Engineer: The target is a DUF4198 domain-containing protein from Pseudomonadota: MKQHIYAACTLAILSAMANAHDVWVISPTHLDANQTLQADLGYSHNYPFPEKIAANRLHIFKPMEVVSANGQVTPLVVRGENYEYASKKPLTASTYRVVATYKPTFWVKDAQGKWSQNNLTAVPDAQHCEETQMFGKSVLHVGKGELDLATISRPVGQALEIVPLANPNTVEAGHLLPLQVLHNGKPLAGATITATADTVIRKDLEAMNAHREINGFSVVTDKNGRANFLPLIEGQWKVKVVHKTPYADQKVCQHSILYATLTVPVGDERVSDDAHKHHHHHH

The starting minibinder is: SELSEEEREEAIEQAENLLRQAQLLQEAGIPFPGFSFPDFERQLEKLIKILEKASKTGESVDLSDFEDFDWEELAQSVQQFQQQKTRLVSQ

This is the structural model for those sequences.
């Protein structure tokens, strides 16, 4: 009967929570000072393929923003589809963070298993209620100077945040990128970081066709909220953390769930032409 | 007999994640001393097939019905894999 104990323990370990949806930033890593930024809001269950945001859900998302070295926030403007953004003017030479925000939103699964944007006040017999927030971040350097490490290691103030502690735009396959995870500005110990890339997804055609996210990396943060990310292959990596806590008022909702991503392009495709990576099928 | 549909789907996802990570480490040539990536990958593929078959038929997974599967060996392999991965990235 020891085999039933091992099977139960193994399956319990393997049943660790996986998340469903993310927000991520699609942005170049570098611009010349005379170029406007073009950045896209990634949102879907199937990284790297963003979904168009339905008109009745646009209110959930903030416009994408650029955060300067001194913390000034500049919203981007829509340049096409509701997930496509641009700066109004070229950015001045500096190091920036590009961010995406899914605002606090209640979701219930009612007794019939149907999801809606509600809480337990509106649907008291719901099977499940969560308040969701999602954050995406990437690093952009504008101009000829060196990327400013002090800027990239400075938090932007996301409720759940992945902070690179070295330049994320120069990471090579097989080399470590140190990270820190913050929850409300404080190090988050024991958090599971996962990561995937477009190139990881392409290696599993069945998962790609079923729109399942297959992770190519995972690690748990230490007592200081730190962990090292190891991209084993080149690609457009999405590094992710999820933090689930009880909602403060259990009569209103059961769970508070935060999602954070950091986009880390690895290898030859991270240069300023990264935005054209998927243009080969514009028919 | 003990896994819900949700727990089964989560287990499939995690087994696929471990399988992909093991494949990438093996392809990169990164050794885990005393650890066989091919054996671990076969164990994970077997588990995925068992869980997917039960998911398609709508049956609960009864772990006693899969007596040919060495659950102790898989549990030990998962633990070893995670320990060595942690050591690898903690340099």
């Amino acid at each position: 009967m020891k085999q039933h104990i091992y099977a139960a323990c193994t399956l319990a370990i393997l049943s660790a929570m996986a998340n469903a949806h993310d927000v991520w930033v699609i942005s170049p890593t570098h611009l010349d000072a005379n170029q406007t930024l073009q950045a896209d809001l990634g949102y879907s269950h199937n990284y790297p393929f963003p979904e168009k945001i339905a008109a009745n859900r646009l209110h959930i998302f903030k416009p994408m923003e650029v955060v300067s070295a001194n913390g000034q926030v500049t919203p981007l403007v829509v340049r096409g589809e509701n997930y496509e953004y641009a700066s109004k003017k070229p950015l001045t030479a500096s190091t920036y963070r590009v961010v995406a925000t899914y605002k606090p939103t209640f979701w219930v699964k009612d007794a019939q298993g149907k999801w809606s944007q509600n809480n337990l006040t509106a649907v008291p017999d719901a099977q499940h209620c969560e308040e969701t927030q999602m954050f995406g971040k990437s690093v952009l350097h504008v101009g000829k100077g060196e990327l400013d490490l002090a800027t990239i290691s400075r938090p932007v103030g996301q409720a759940l945040e992945i902070v690179p502690l070295a330049n994320p735009n120069t990471v090579e396959a097989g080399h470590l990128l140190p990270l820190q995870v913050l929850h409300n500005g404080k190090p988050l110990a024991g958090a599971t970081i996962t990561a995937t890339a477009d190139t990881v997804i392409r290696k599993d055609l069945e998962a790609m066709n079923a729109h399942r996210e297959i992770n190519g990396f995972s690690v748990v943060t230490d007592k200081n909220g730190r962990a090292n990310f190891l991209p084993l292959i080149e690609g457009q990596w999405k590094v992710k953390v999820v933090h689930k806590t009880p909602y403060a008022d259990q009569k209103v909702c059961q769970h508070s769930i935060l999602y954070a991503t950091l986009t880390v392009p690895v290898g030859d495709e991270r240069v300023s032409d990264d935005a054209h990576k998927h243009h080969h099928h514009h028919h | 007999s003990e896994l819900s549909e949700e727990e089964r789907e989560e287990a499939i996802e995690q087994a696929e994640n471990l399988l992909r990570q093991a494949q990438l480490l093996q392809e990169a040539g990164i050794p885990f001393p005393g650890f066989s990536f091919p054996d671990f990958e076969r164990q994970l593929e077997k588990l995925i097939k068992i869980l997917e078959k039960a998911s398609k038929t709508g049956e609960s997974v009864d772990l006693s019905d899969f007596e040919d599967f060495d659950w102790e060996e898989l549990a030990q392999s998962v633990q070893q894999f995670q320990q060595q991965k942690t050591r690898l990235v903690s340099q």

Analyst: All structures and binding effects here are computed predictions, not laboratory measurements.

Engineer: Is it favorable to change the binder's L to F at position 24, E to A at 72, K to R at 85 and L to D at 88?

Analyst: No, it is predicted to be strongly unfavorable, with no reliable pose. Originally, binder L24 and L88 rest against target L232 and L230, respectively. Extra bulk or charge may suit that hydrophobic patch poorly. The starting design remains the reference.

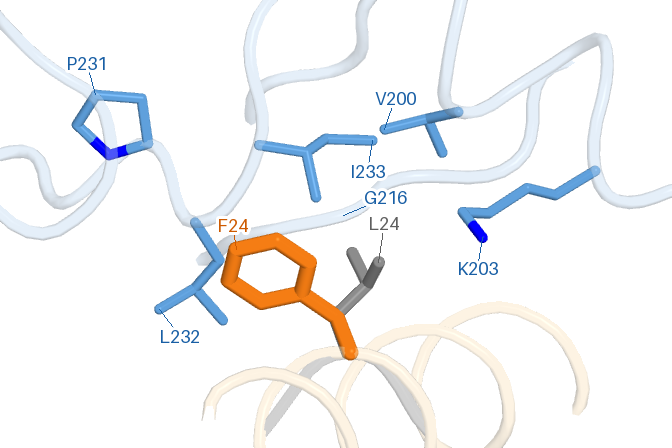
L to F at position 24, overlaid on the earlier pose near target L232 and I233, with the old side chain gray, the new orange and target residues blue. The close-ups each come from a single predicted structure, whose polar contacts are dashed; the description keeps to bonds found in a majority of the models.

Engineer: True or false: E to D at position 16, N to E at 17 and D to N at 70 strengthen binding.

Analyst: False; predicted binding gets far weaker, and the placement is uncertain. In the reference, E16 forms a salt bridge with target R212, and N17 hydrogen-bonds to the target's N215 backbone. Aspartate may fall short, while glutamate lacks asparagine's hydrogen-bond donor.

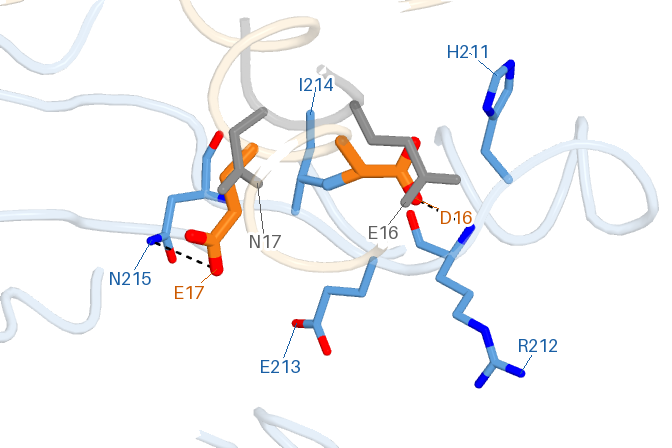
N to E at position 17 and E to D at 16, near target R212 and N215.

Engineer: What's the verdict on E to H at position 16, R to H at 20, L to E at 47 and V to A at 89?

Analyst: Much weaker predicted binding, without a dependable pose. The mutations put at risk binder E16's salt bridge, R20's hydrogen bonds to the target backbone, and V89's packing against target L176, F217 and L230. Their effects cannot be separated.

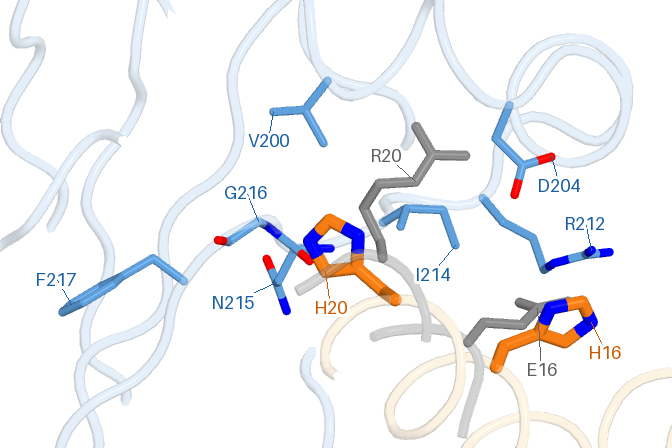
R to H at position 20 and E to H at 16, overlaid on the earlier pose near target V200 and R212.

Engineer: Do E to Q at position 16, L to F at 47, K to Y at 85 and L to I at 88 make a better binder?

Analyst: No, it is predicted to be about the same, so the reference stays. The pose shifts, and the binder loses position 16's salt bridge and position 85's hydrogen bonds to target S218. New packing may compensate: F47 meets target I5 and C9, and Y85 meets target F217.

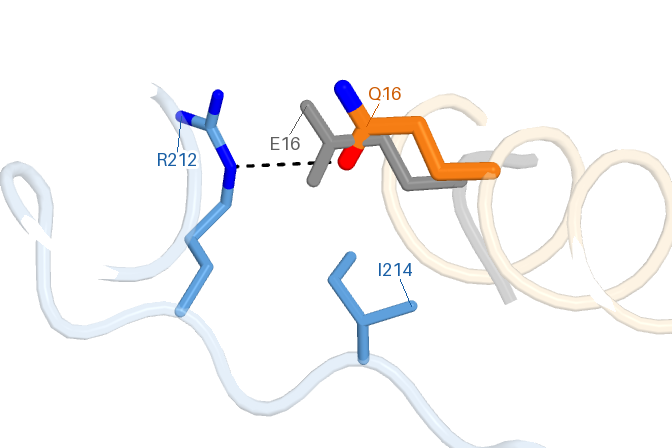
E to Q at position 16, near target R212 and I214.

Engineer: Could you say whether E to M at position 7, I to L at 30, L to F at 51 and D to L at 70 are favorable?

Analyst: They are predicted to be neutral. Three of these positions only graze the target to begin with. Binder position 7 loses its backbone hydrogen bond to target S15, perhaps offset by E9 gaining a salt bridge with target R212.

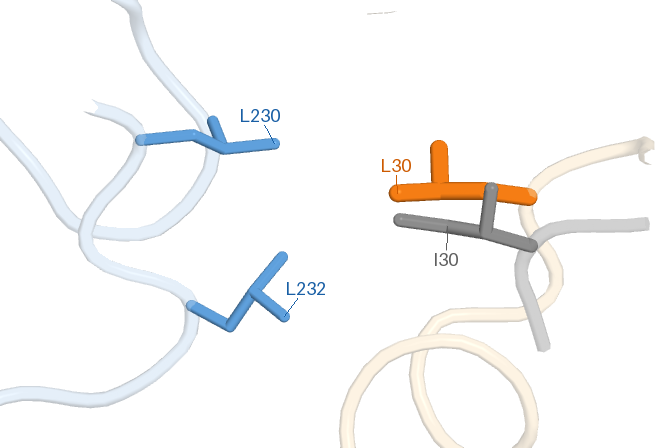
I to L at position 30, near target L230 and L232.

Engineer: True or false: Q to E at position 14, L to F at 25 and A to Q at 75 strengthen binding.

Analyst: True, predicted binding improves, and this variant becomes the reference. Binder F25 reaches target L230 and L232, where leucine meets only L232, and position 14 moves from target L14 to I13. Wider hydrophobic coverage may help, though the pose also shifts and no mutation is isolated.

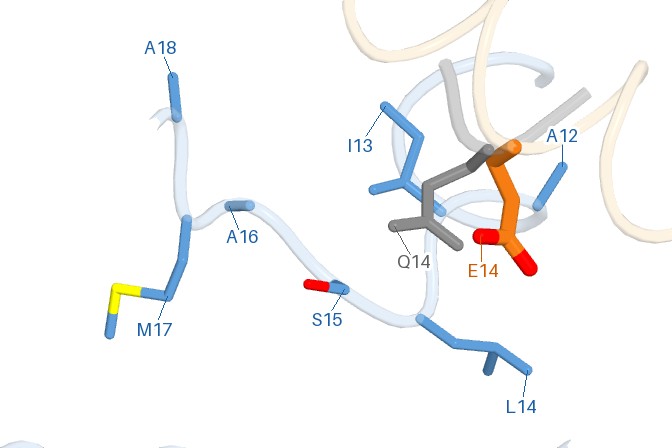
Q to E at position 14, near target I13 and L14.

Engineer: What's the verdict on L to R at position 3, R to T at 20, Q to H at 21 and F to D at 25?

Analyst: Far weaker predicted binding, with no trustworthy placement. Aspartate would bring charge to the target leucines beside binder F25, and histidine may not reproduce Q21's hydrogen bonds to target S218.

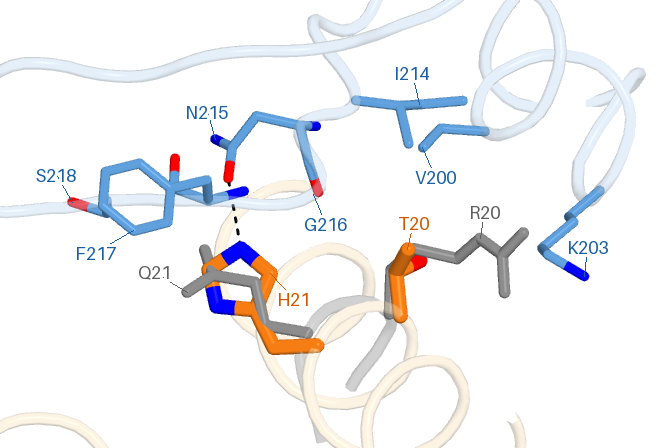
Q to H at position 21 and R to T at 20, near target V200 and S218.

Engineer: Do L to K at position 3, E to L at 7 and L to F at 24 make a better binder?

Analyst: No, the prediction is a much worse one. Binder position 3 lets go of target Y6 and C9, although L7 picks up target I5 and C9. In the shifted pose, F24 leaves target L232 and I233 for V200, suggesting that the ring fits leucine's site poorly.

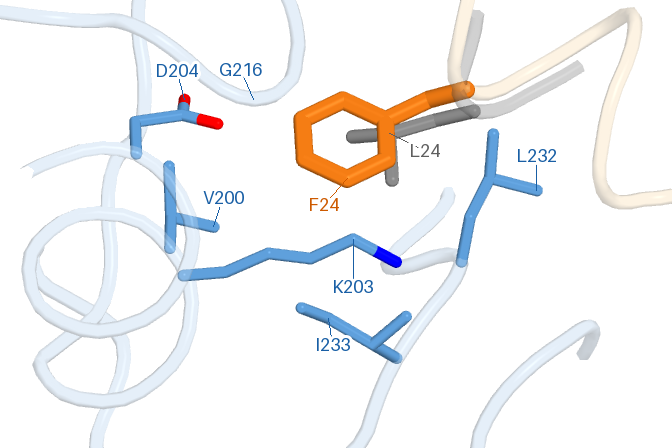
L to F at position 24, near target V200, G216 and L232.

Engineer: Is it favorable to change L to Y at position 3, F to L at 25 and V to M at 89?

Analyst: No, it is modelled as very unfavorable, and no clear pose emerges. Binder position 25 reverts to the smaller leucine, and methionine may be too long for valine's place against target L176, F217 and L230.

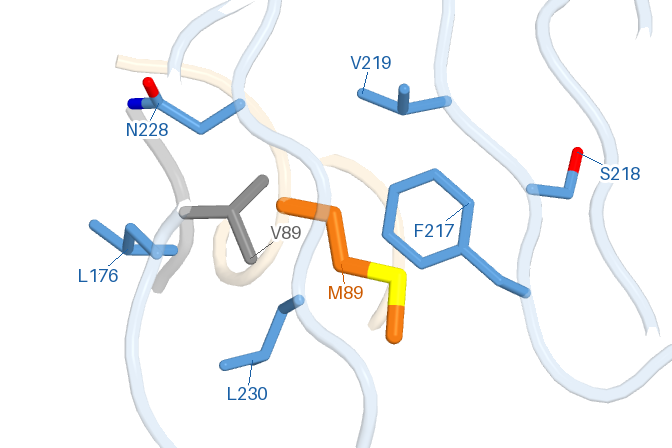
V to M at position 89, near target L176, F217 and L230.

Engineer: True or false: E to I at position 14, F to D at 25 and S to Y at 60 strengthen binding.

Analyst: False; binding is expected to be far weaker, with the pose unresolved. In the reference, E14 touches target I13 and S60 touches target K2. Aspartate again replaces a ring lying against target leucines, a plausible but unproven cause.

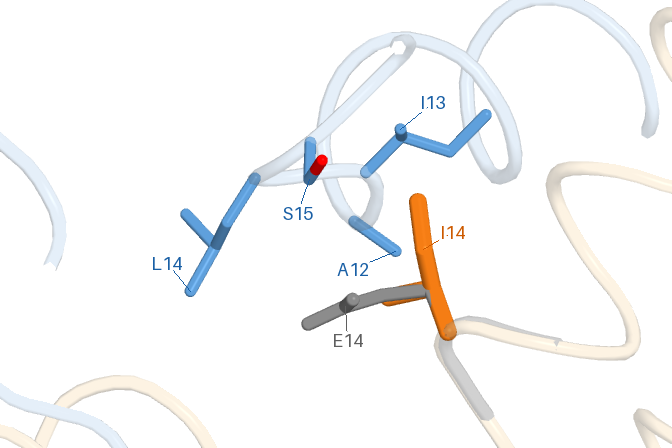
E to I at position 14, overlaid on the earlier pose near target I13 and L14.

Engineer: What's the verdict on E to Y at position 2, Q to K at 82 and V to I at 89?

Analyst: Weaker predicted binding. Binder I89 keeps valine's contacts and adds target V219, but the pose moves, taking away E13's packing with target R212 and K85's with target F217. A local gain may cost fit elsewhere.

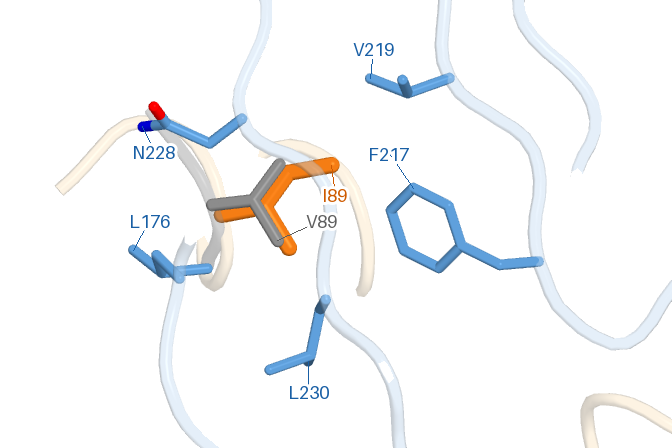
V to I at position 89, near target F217 and V219.

Engineer: Do E to F at position 6, E to D at 13 and Q to L at 21 make a better binder?

Analyst: No, a far worse one by prediction, lacking a convincing pose. Leucine's side chain cannot make binder Q21's hydrogen bonds to target S218, and shortening E13 may loosen its packing against target R212.

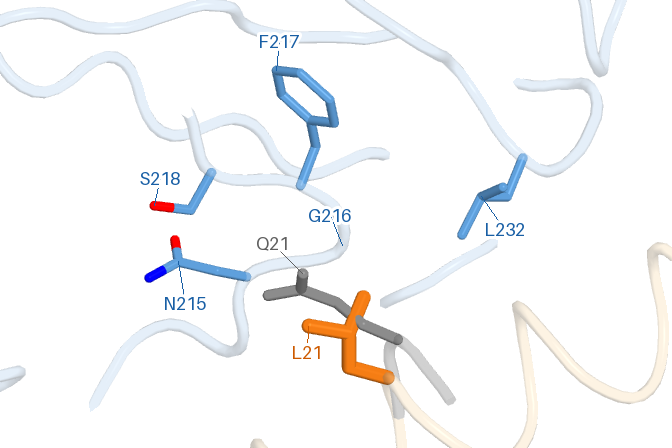
Q to L at position 21, near target F217 and S218.

Engineer: Could you say whether I to L at position 12, N to S at 17, R to M at 20 and E to K at 52 are favorable?

Analyst: Yes, they are predicted to be favorable, giving a new reference. Binder L12 gains packing against target R212, and S17 preserves the hydrogen bond to target N215. Binder M20 keeps arginine's packing against target V200, K203 and I214 without putting positive charge beside that lysine. Binder K52 gains a salt bridge with target E206, despite nearby target R212. Better charge matching may contribute.

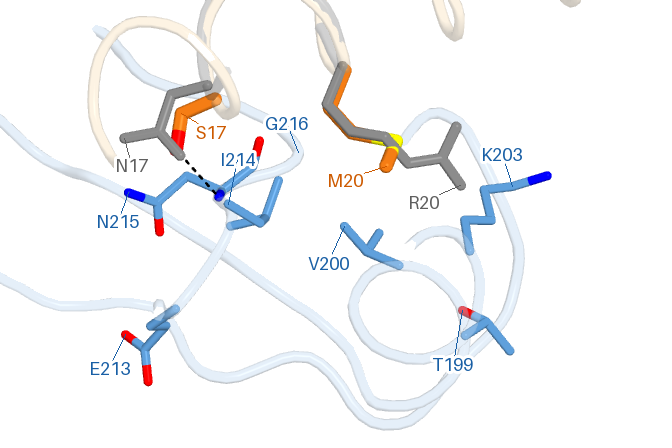
R to M at position 20 and N to S at 17, near target V200, K203 and N215.

Engineer: True or false: S to A at position 1, A to L at 11, F to W at 25 and E to D at 27 strengthen binding.

Analyst: False; predicted binding is essentially unchanged, so the reference holds. Binder W25 covers the same target leucines as phenylalanine. The shorter D27 loses the salt bridge with target K203, which appears dispensable in this combination.

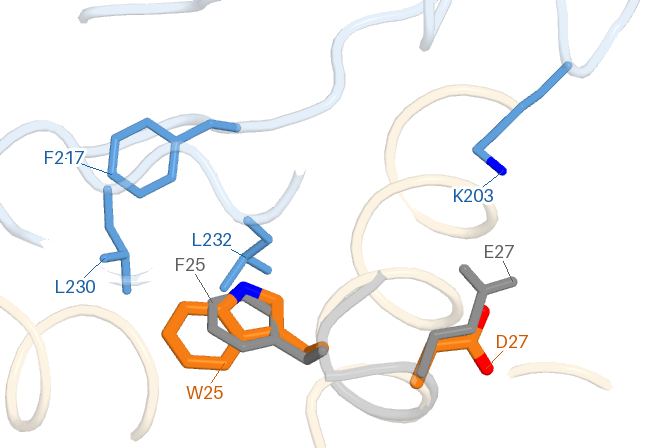
F to W at position 25 and E to D at 27, near target K203, L230 and L232.

Engineer: What's the verdict on E to S at position 6, E to G at 13, L to Y at 47 and K to R at 52?

Analyst: No real change in predicted binding, and the mutations are not kept. In a shifted pose, binder R52 forms salt bridges with target D204 and E206, and Y47 hydrogen-bonds to the target's A8 backbone. Position 13 loses its hydrogen bond to target E213 and most packing with R212, possibly cancelling those gains.

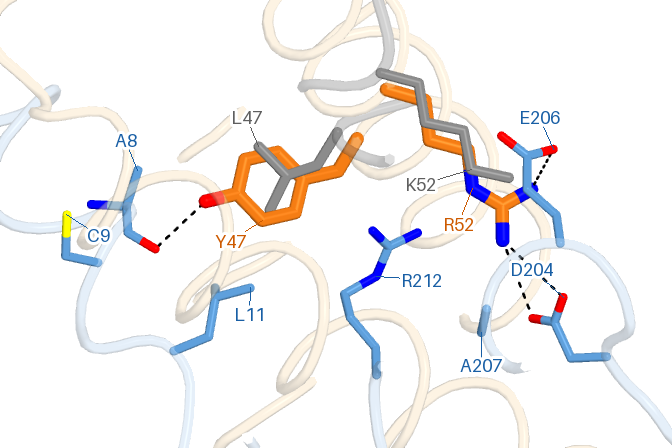
K to R at position 52 and L to Y at 47, near target A8, D204 and E206.

Engineer: Which design is best overall?

Analyst: The one carrying L12, E14, S17, M20, F25, K52 and Q75, predicted to bind far better than the start, with a confident interface: SELSEEEREEALEEAESLLMQAQLFQEAGIPFPGFSFPDFERQLEKLIKILKKASKTGESVDLSDFEDFDWEELQQSVQQFQQQKTRLVSQ

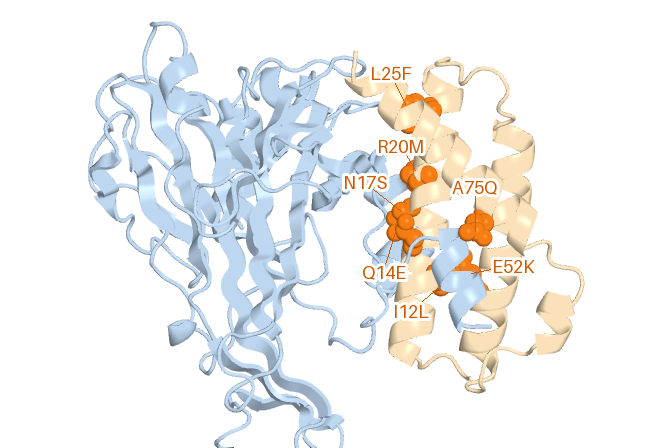
The final complex, with the target pale blue, the binder pale orange and side chains differing from the start as orange spheres.

Engineer: What does this target want from a binder?

Analyst: The binder's first helix carries much of the interface. There, the predictions favor glutamates near target R212, a hydrogen-bond donor at position 17, a long uncharged side chain at 20, and glutamine at 21 for target S218. Leucine at 24 and an aromatic ring at 25 cover target L230, L232 and I233. Elsewhere, they favor positive charge at 52 near target E206, and compact valine at 89 against target L176 and F217.

They argue against aspartate at binder positions 25 or 88, phenylalanine at 24, and replacing Q21 or V89. Because the mutations come in groups, each of these preferences is an inference.